The target was a tail fiber assembly protein from Gammaproteobacteria, with this sequence: MKKPEFIEGLHPIIKWAEIRKYRDHLISETDWTQMPDAPLSSAQKTEFANYRQALRDVPNNAGDPDDVEWPEKPAI

The starting binder was a nanobody (VHH) of 120 residues: EVQLVESGGGVVQPGGSLRLSCAASGFTISGRDMYWYRQAAGIERELIAAIFDRDETDYVDSVKGRFTISRDNSENTMYLQMNSLRAEDTGLYYCATPDEALKSPLDLYWGQGTLVTVSS

The two are predicted to dock like this:
């Protein structure tokens, strides 16, 4: 799934739906990092937990869907 | 072939209720974004309600609190419950869904529309 890019004239309701879909996709890509036996240090697990929380907060961080900024995924 | 068929429109008094149906064929509505639009005479079609892939819903301010969008995946049918109807709600009501092959939310499949008349 790709980062949303919006053409002019798209209704904000539809834009926010695309943002939430991409947010959920990014969260799901990192589900493995929260498994008890993931091959990650405690610090790495915390970095991904923080990233996932930042993703959950994305719809609240901008009033305009065109102004959404995406958190950076931690490096492994 | 993708097809959407609306039904349930009619004449109703102000303050009354109607439930519209949108029967889908040629695709499964489960997990798919679906919309209700309406068109009053002399005006462009306007989005009024949306249901998204995880059954989250959203509404324009003019219908929020009065209209409820829902779907029944086992019947492959979307609904619009309209309560507290007003004269300004009169118009043709269309269901719509994005054409996933064209990958544009502006490229919609449309139903034929069902007429709602709110008249005292």
């Amino acid at each position: 799934m790709k980062k949303p890019e919006f053409i002019e004239g798209l209704h904000p309701i539809i834009k926010w739906a695309e943002i939430r879909k991409y947010r959920d996709h990014l969260i799901s890509e990192t589900d493995w990092t929260q498994m008890p036996d993931a091959p990650l240090s405690s610090a790495q697990k915390t970095e991904f937990a923080n990233y996932r929380q930042a993703l959950r907060d994305v719809p609240n961080n901008a009033g305009d869907p065109d102004d959404v900024e995406w958190p950076e995924k931690p490096a492994i | 072939e993708v097809q959407l068929v609306e039904s349930g429109g009619g004449v109703v008094q102000p303050g009354g209720s109607l439930r519209l149906s949108c029967a889908a064929s040629g695709f499964t509505i489960s997990g798919r974004d679906m919309y209700w639009y309406r068109q009053a005479a002399g005006i462009e079609r306007e989005l009024i309600a949306a249901i998204f892939d995880r059954d989250e819903t959203d509404y324009v301010d003019s219908v929020k609190g009065r209209f409820t969008i829902s779907r029944d995946n086992s019947e492959n049918t979307m609904y619009l419950q309209m309560n507290s109807l007003r004269a300004e709600d009169t118009g043709l009501y269309y269901c719509a869904t994005p054409d996933e092959a064209l990958k544009s939310p502006l490229d919609l499949y449309w139903g034929q529309g069902t007429l709602v008349t709110v008249s005292s």

The site lay on a helical stretch near the target's N terminus and the loop before it. One end was largely hydrophobic, with Ile7, Leu10, Ile13, Ile14 and Ala17 alongside His11. The other was charged, with Glu18, Arg20, Lys21, Arg23 and Asp24. Residues are numbered sequentially along each chain, without an antibody numbering scheme. All structures and statements about binding here came from computation, and none from experiment.

At the hydrophobic end, the starting binder placed framework Leu47 against target His11 and Ile13, and CDR1 Tyr35 against Ile14. From CDR2, Phe52 rested on target Ala17 and Asp58 on Ile13. From CDR3, Pro105 met target Leu10 and Ile14, while Leu106 met Ile7 and Leu10. At the charged end, binder Asp33, Arg54 and Glu56 formed salt bridges with target Lys21, Asp24 and Arg20, respectively.

The first design carried p.Asp33Glu in CDR1, and predicted affinity decreased. Asp33 had paired with target Lys21 while sitting near the like charge of target Glu18. Glutamate kept that negative charge on a longer side chain, which may have aggravated the repulsion, but the complex could not be modelled reliably enough to tell. The edit was dropped.

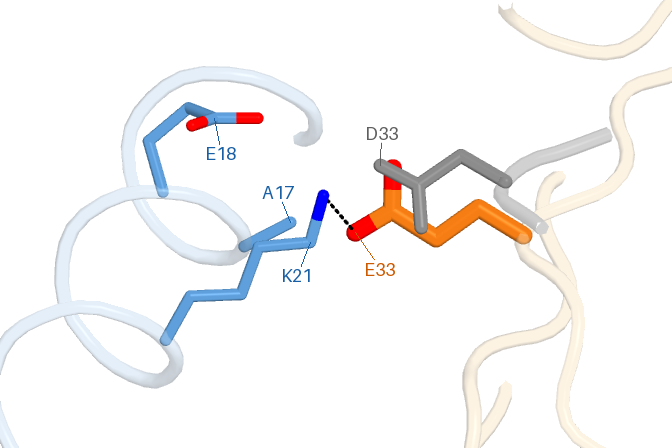
The p.Asp33Glu edit is shown with target Ala17, Glu18 and Lys21, with the old side chain in gray, the new one in orange and target residues in blue. These views use one predicted model apiece and draw its polar contacts as dashes; the text goes by what most predictions agree on, which may be fewer bonds.

A design combining p.Phe52Val and p.Pro105Ala was predicted to bind more weakly than the start. Phe52 had covered target Ala17, and Pro105 had covered target Leu10 and Ile14. Both replacements were smaller, so lost hydrophobic contact was a plausible cause. No dependable pose emerged, however, and the effects of the edits could not be separated. Neither was kept.

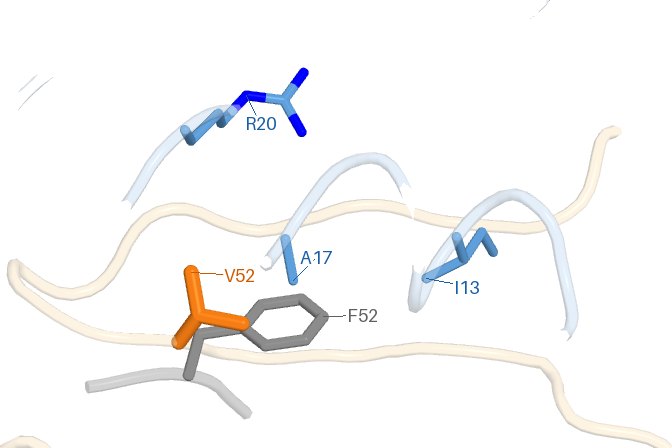
The p.Phe52Val edit is shown beside target Ile13, Ala17 and Arg20.

With p.Tyr59Glu in CDR2, computed binding stayed about level. Tyrosine had only grazed target Ile13, and glutamate did the same. When an aromatic ring can be traded for a charge with so little effect, the side chain probably contributes little to the interface. The starting sequence remained the best design so far.

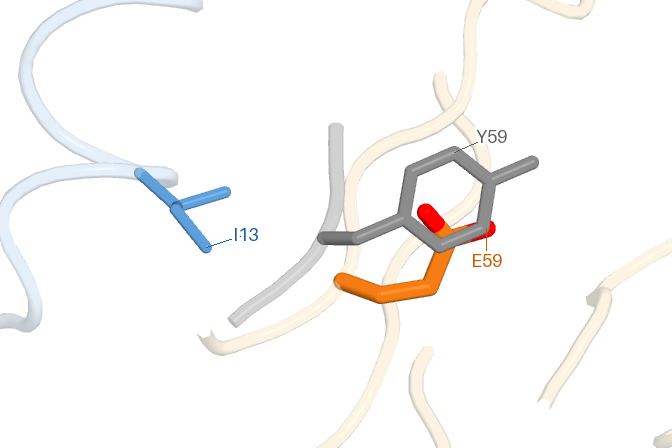
The p.Tyr59Glu edit is shown next to target Ile13.

The edit p.Asp33Thr increased predicted affinity. Threonine gave up the salt bridge to target Lys21 and merely brushed Ala17, but it also removed the negative charge beside target Glu18. Relief of that repulsion may have outweighed the lost pairing, which would also fit the result with glutamate.

Contacts changed elsewhere too, so the cause need not have been local. Binder Asp53 gained a salt bridge to target Arg23 while approaching the like charge of Asp24, and binder Arg54 came near target Arg23. Binder Tyr35 and Leu106 eased away from target Ile14 and Ile7, respectively. This became the best design so far, and Thr33 was carried forward.

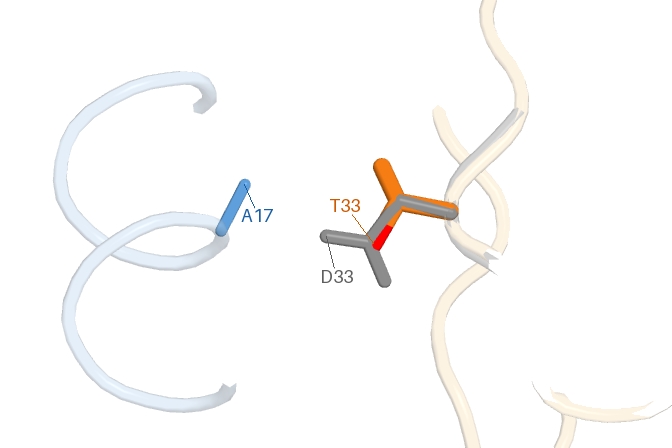
The p.Asp33Thr edit is shown near target Ala17, with the old binder laid onto the new pose.

On that background, p.Pro105Leu made computed binding go down. Proline had been lying against target Ile14 and Glu18, and leucine kept those contacts while reaching Ala17 as well. The contacts therefore did not explain the loss. Proline restricts the backbone, so one possibility was that it held CDR3 in a useful shape. Pro105 stayed.

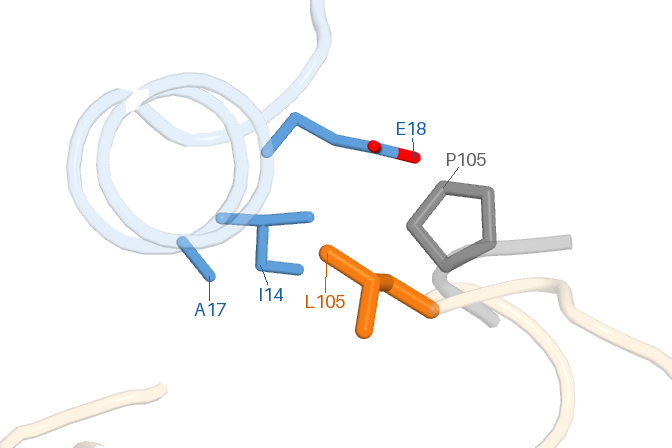
The p.Pro105Leu edit is shown with target Ile14, Ala17 and Glu18.

Together, p.Asp58Ile and p.Tyr59Ile were predicted to be severely damaging. Asp58 had rested on target Ile13, which Tyr59 only skimmed. Isoleucines might seem natural partners for that hydrophobic residue, yet this design could not be placed on the target with confidence. The earlier tolerance at position 59 cast suspicion on position 58, although this pair could not settle the matter. Both edits were discarded.

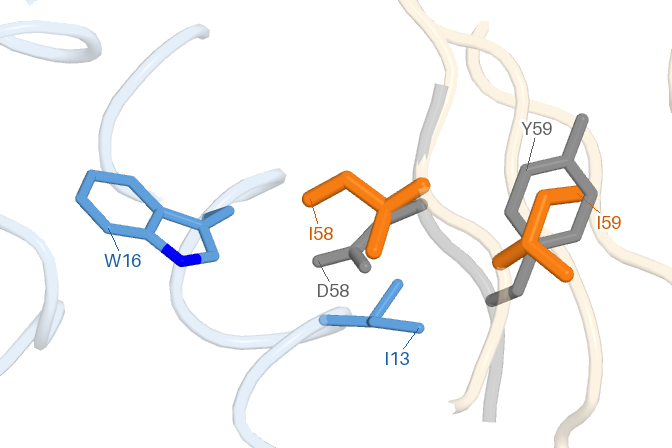
The p.Asp58Ile and p.Tyr59Ile edits are shown with target Ile13 and Trp16.

Next came p.Tyr35Arg, and predicted affinity decreased sharply. In the best design so far, Tyr35 made only glancing contact with target Ile13, Ile14 and Ala17. The arginine design gave no trustworthy pose, but the edit may have put a charge among nonpolar groups, where shedding water is costly. Light contact evidently did not mean that any side chain would do, and tyrosine was retained.

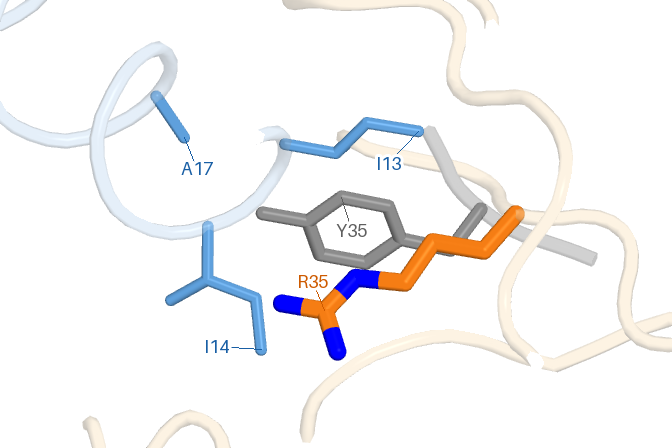
The p.Tyr35Arg edit is shown with target Ile13, Ile14 and Ala17.

The design with p.Leu106Phe in CDR3 was predicted to bind more weakly. Both side chains sat against target Leu10, so the contacts offered no clear reason. A flat, rigid ring may have fitted that surface less well than branched leucine, which stayed in place.

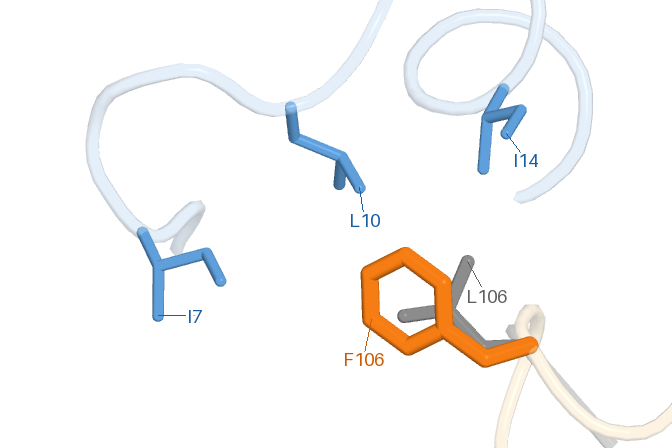
The p.Leu106Phe edit is shown beside target Ile7, Leu10 and Ile14.

Reversing a CDR2 charge with p.Arg54Asp sent computed binding up by a large margin. By this stage, binder Arg54 lay against target Arg56 and near target Arg23, a positive charge among positive charges. Aspartate instead nestled against target Arg20 and formed salt bridges with Arg20 and Arg23. Elsewhere, binder Pro105 regained target Leu10, while binder Glu56 lost its packing and salt bridge with target Arg20. Turning repulsion into attraction probably more than paid for that loss. Asp54 joined Thr33 in the best design so far.

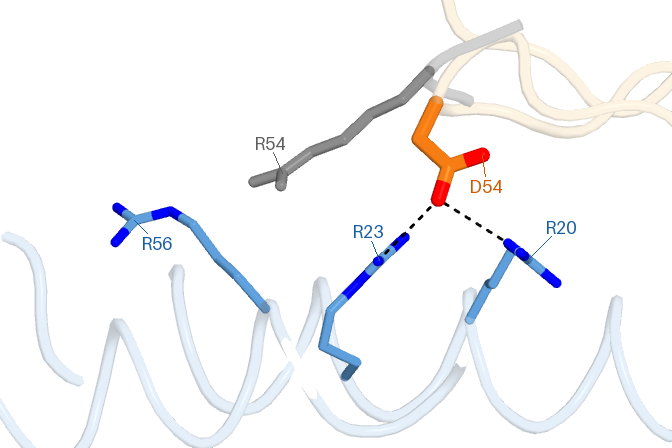
The p.Arg54Asp edit is shown with target Arg20, Arg23 and Arg56.

When p.Phe52Asp was paired with p.Pro105Lys, predicted affinity decreased greatly. Phe52 had by then spread across target Ile13, Trp16, Ala17 and Arg20, and Pro105 across target Leu10, Ile14 and Glu18. Each new charge had a possible partner nearby, but each also replaced a nonpolar side chain on a largely nonpolar surface. That mismatch was a likely cause, though there was no reliable pose to inspect and neither edit could be singled out. The pair was set aside.

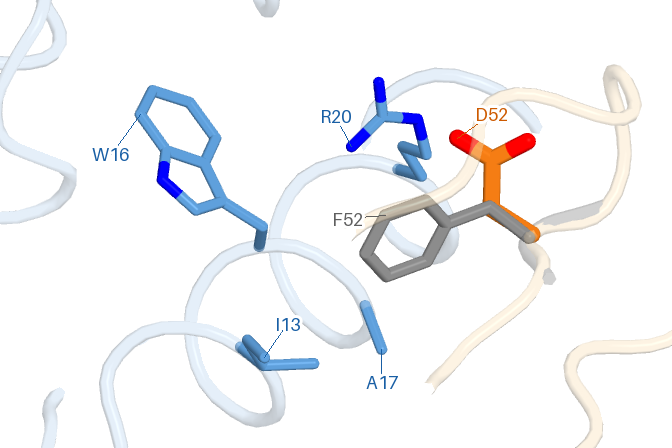
The p.Phe52Asp edit is shown with target Ile13, Trp16, Ala17 and Arg20, with the variant laid onto the earlier design's pose.

A design carrying p.Arg32Lys in CDR1 and p.Asp53Ser in CDR2 was predicted to bind more tightly. Position 32 made no lasting contact with the target before or after. Asp53 had bridged to target Arg23 at the price of sitting near target Asp24, whereas neutral serine formed a hydrogen bond with Asp24. The contacts suggested a better match at position 53, but neither edit was tried alone, so the gain belonged to the pair. Both passed into the best design so far.

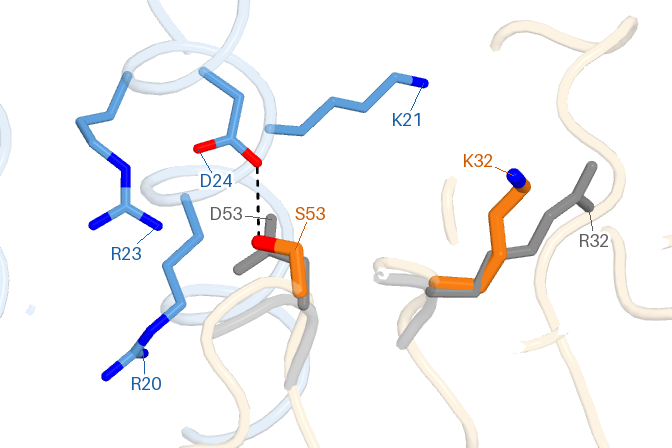
The p.Asp53Ser and p.Arg32Lys edits are shown with target Arg20, Lys21, Arg23 and Asp24.

With p.Ser53Tyr, computed binding went down steeply. Serine's hydrogen bond to target Asp24 was lost, while tyrosine leaned on target Arg20 and Asp24 and hydrogen-bonded to Arg23. Binder Glu56 came back against target Arg20, and binder Pro105 left target Leu10. Despite its new contacts, the ring may have been too bulky for this charged patch. Ser53 was kept.

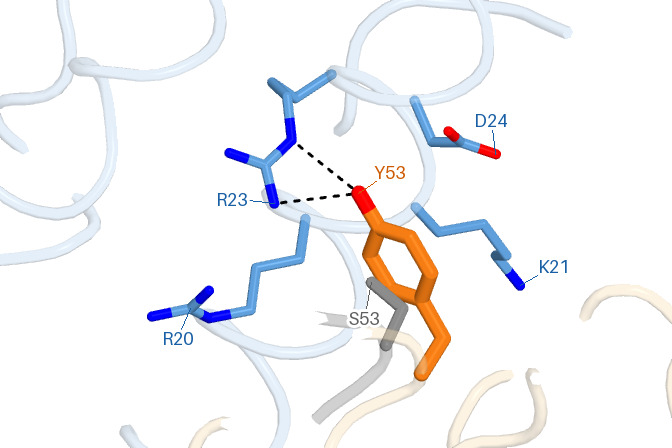
The p.Ser53Tyr edit is shown with target Arg20, Lys21, Arg23 and Asp24.

The single edit p.Asp58Val was predicted to be highly damaging. Valine sat against target Ile13 just as aspartate had, leaving the loss unexplained by contacts. Aspartate may have supported the local structure of the binder or suited a partly exposed position, either of which would fit the earlier isoleucine design. Asp58 remained.

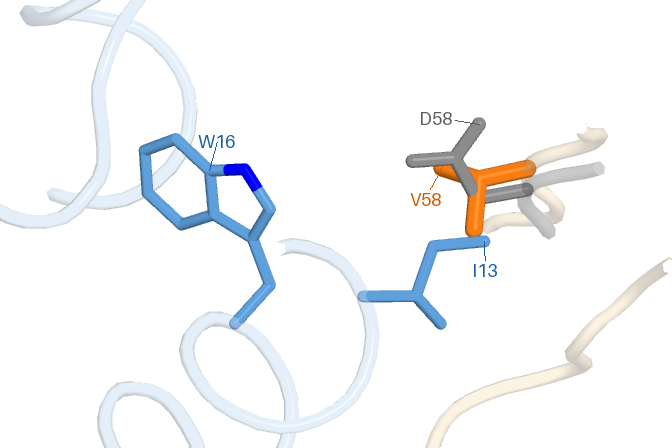
The p.Asp58Val edit is shown beside target Ile13 and Trp16.

Introducing p.Asp58Trp with p.Pro105Trp gave a design predicted to bind far more weakly. Trp58 kept target Ile13 and added His11. Trp105 kept target Glu18 and reached Phe6, but lost proline's contacts with Leu10 and Ile14. The binder also shifted on the target, and its Phe52 lost contact with target Trp16. The added bulk probably displaced the existing fit, although the share of each edit was unknown. Neither was carried forward.

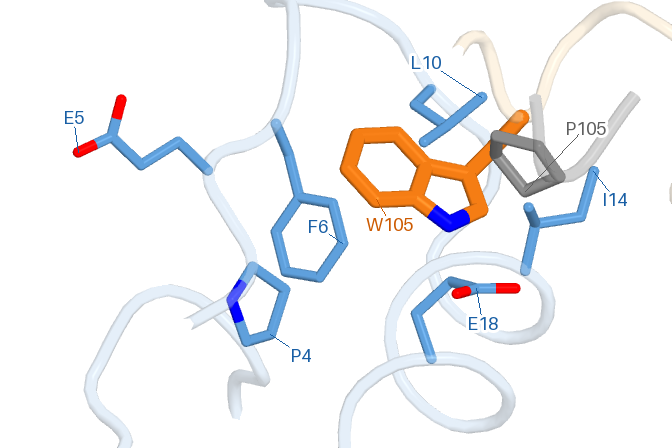
The p.Pro105Trp edit is shown with target Pro4, Glu5, Phe6, Leu10, Ile14 and Glu18.

In CDR3, p.Glu100Phe was predicted to be tolerated, with essentially no change in binding. Glutamate had only just reached target Lys21, and phenylalanine found no consistent partner. The position appeared to be peripheral, and the best design so far kept Glu100.

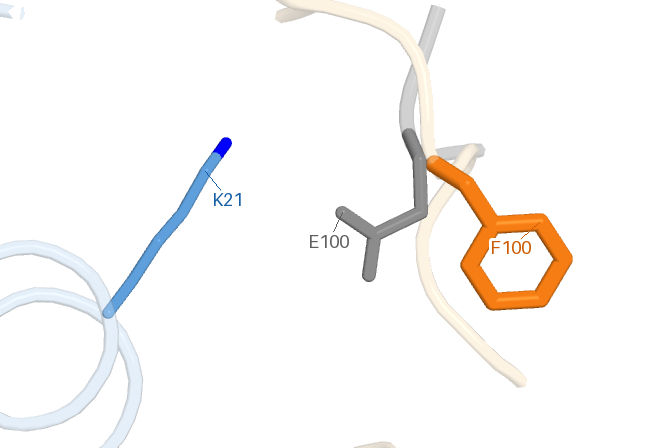
The p.Glu100Phe edit is shown with target Lys21.

Predicted affinity after p.Phe52Ser decreased markedly. The edit removed the ring that had spanned target Ile13, Trp16, Ala17 and Arg20, and no convincing pose was found. As a lone edit, it showed that position 52 mattered in its own right. A need for a broad hydrophobic side chain would also fit the designs containing valine and aspartate there. Phe52 was retained.

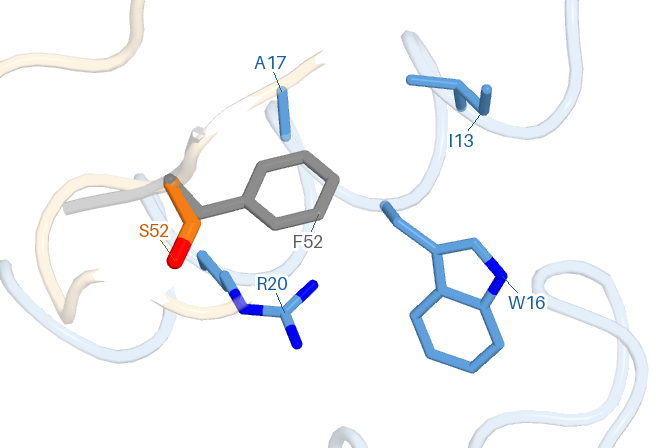
The p.Phe52Ser edit is shown with target Ile13, Trp16, Ala17 and Arg20, with the variant laid onto the earlier design's pose.

Restoring the original residue with p.Asp54Arg made computed binding go down. Aspartate's salt bridges to target Arg20 and Arg23 disappeared. Arginine paired with target Asp24 but again sat near target Arg23 and Arg56. Binder Glu56 settled against target Arg20 and took over the bridges to Arg20 and Arg23, which may have cushioned the loss. The result agreed with the earlier charge reversal, and Asp54 stayed.

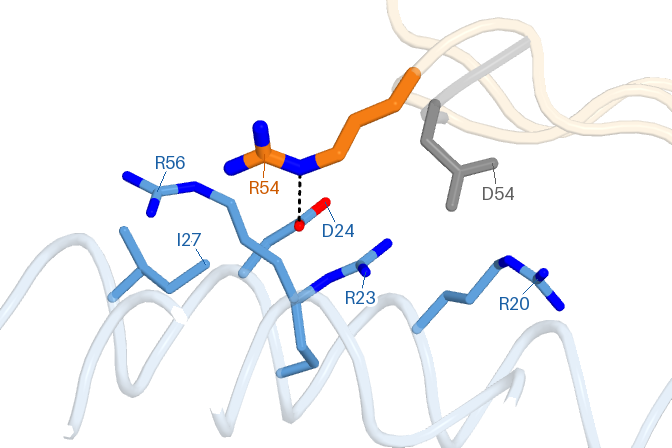
The p.Asp54Arg edit is shown with target Arg20, Arg23, Asp24, Ile27 and Arg56.

The best design overall carried p.Arg32Lys, p.Asp33Thr, p.Asp53Ser and p.Arg54Asp. It was predicted to bind far more tightly than the start, and its interface was modelled with confidence.

Its sequence was: EVQLVESGGGVVQPGGSLRLSCAASGFTISGKTMYWYRQAAGIERELIAAIFSDDETDYVDSVKGRFTISRDNSENTMYLQMNSLRAEDTGLYYCATPDEALKSPLDLYWGQGTLVTVSS

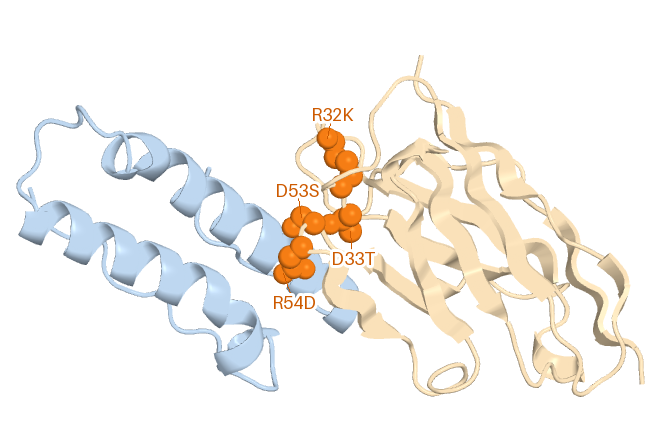
The whole final complex is shown with the target in pale blue, the binder in pale orange and the side chains that differ from the start as orange spheres.

At the hydrophobic end of this site, the predictions favored preserving the binder's existing side chains. Position 52 called for a broad nonpolar group, with phenylalanine covering target Ile13, Trp16, Ala17 and Arg20. Binder Pro105 suited target Leu10, Ile14 and Glu18, and binder Leu106 suited Leu10. Binder Asp58 was preferred beside target Ile13, for reasons the contacts did not reveal. Binder Leu47 covered target His11, Ile13 and Ile14, but was never varied.

At the charged end, the predictions favored an acid at binder position 54 to meet target Arg20 and Arg23, and neutral threonine over an acid at 33. They also favored a small hydrogen-bonding residue at 53 facing target Asp24, though serine's gain was seen only together with Lys32. They argued against like charges near the target's own, arginine at binder position 35, a smaller residue at 52, hydrophobic replacements at 58, and extra bulk at 53, 105 or 106.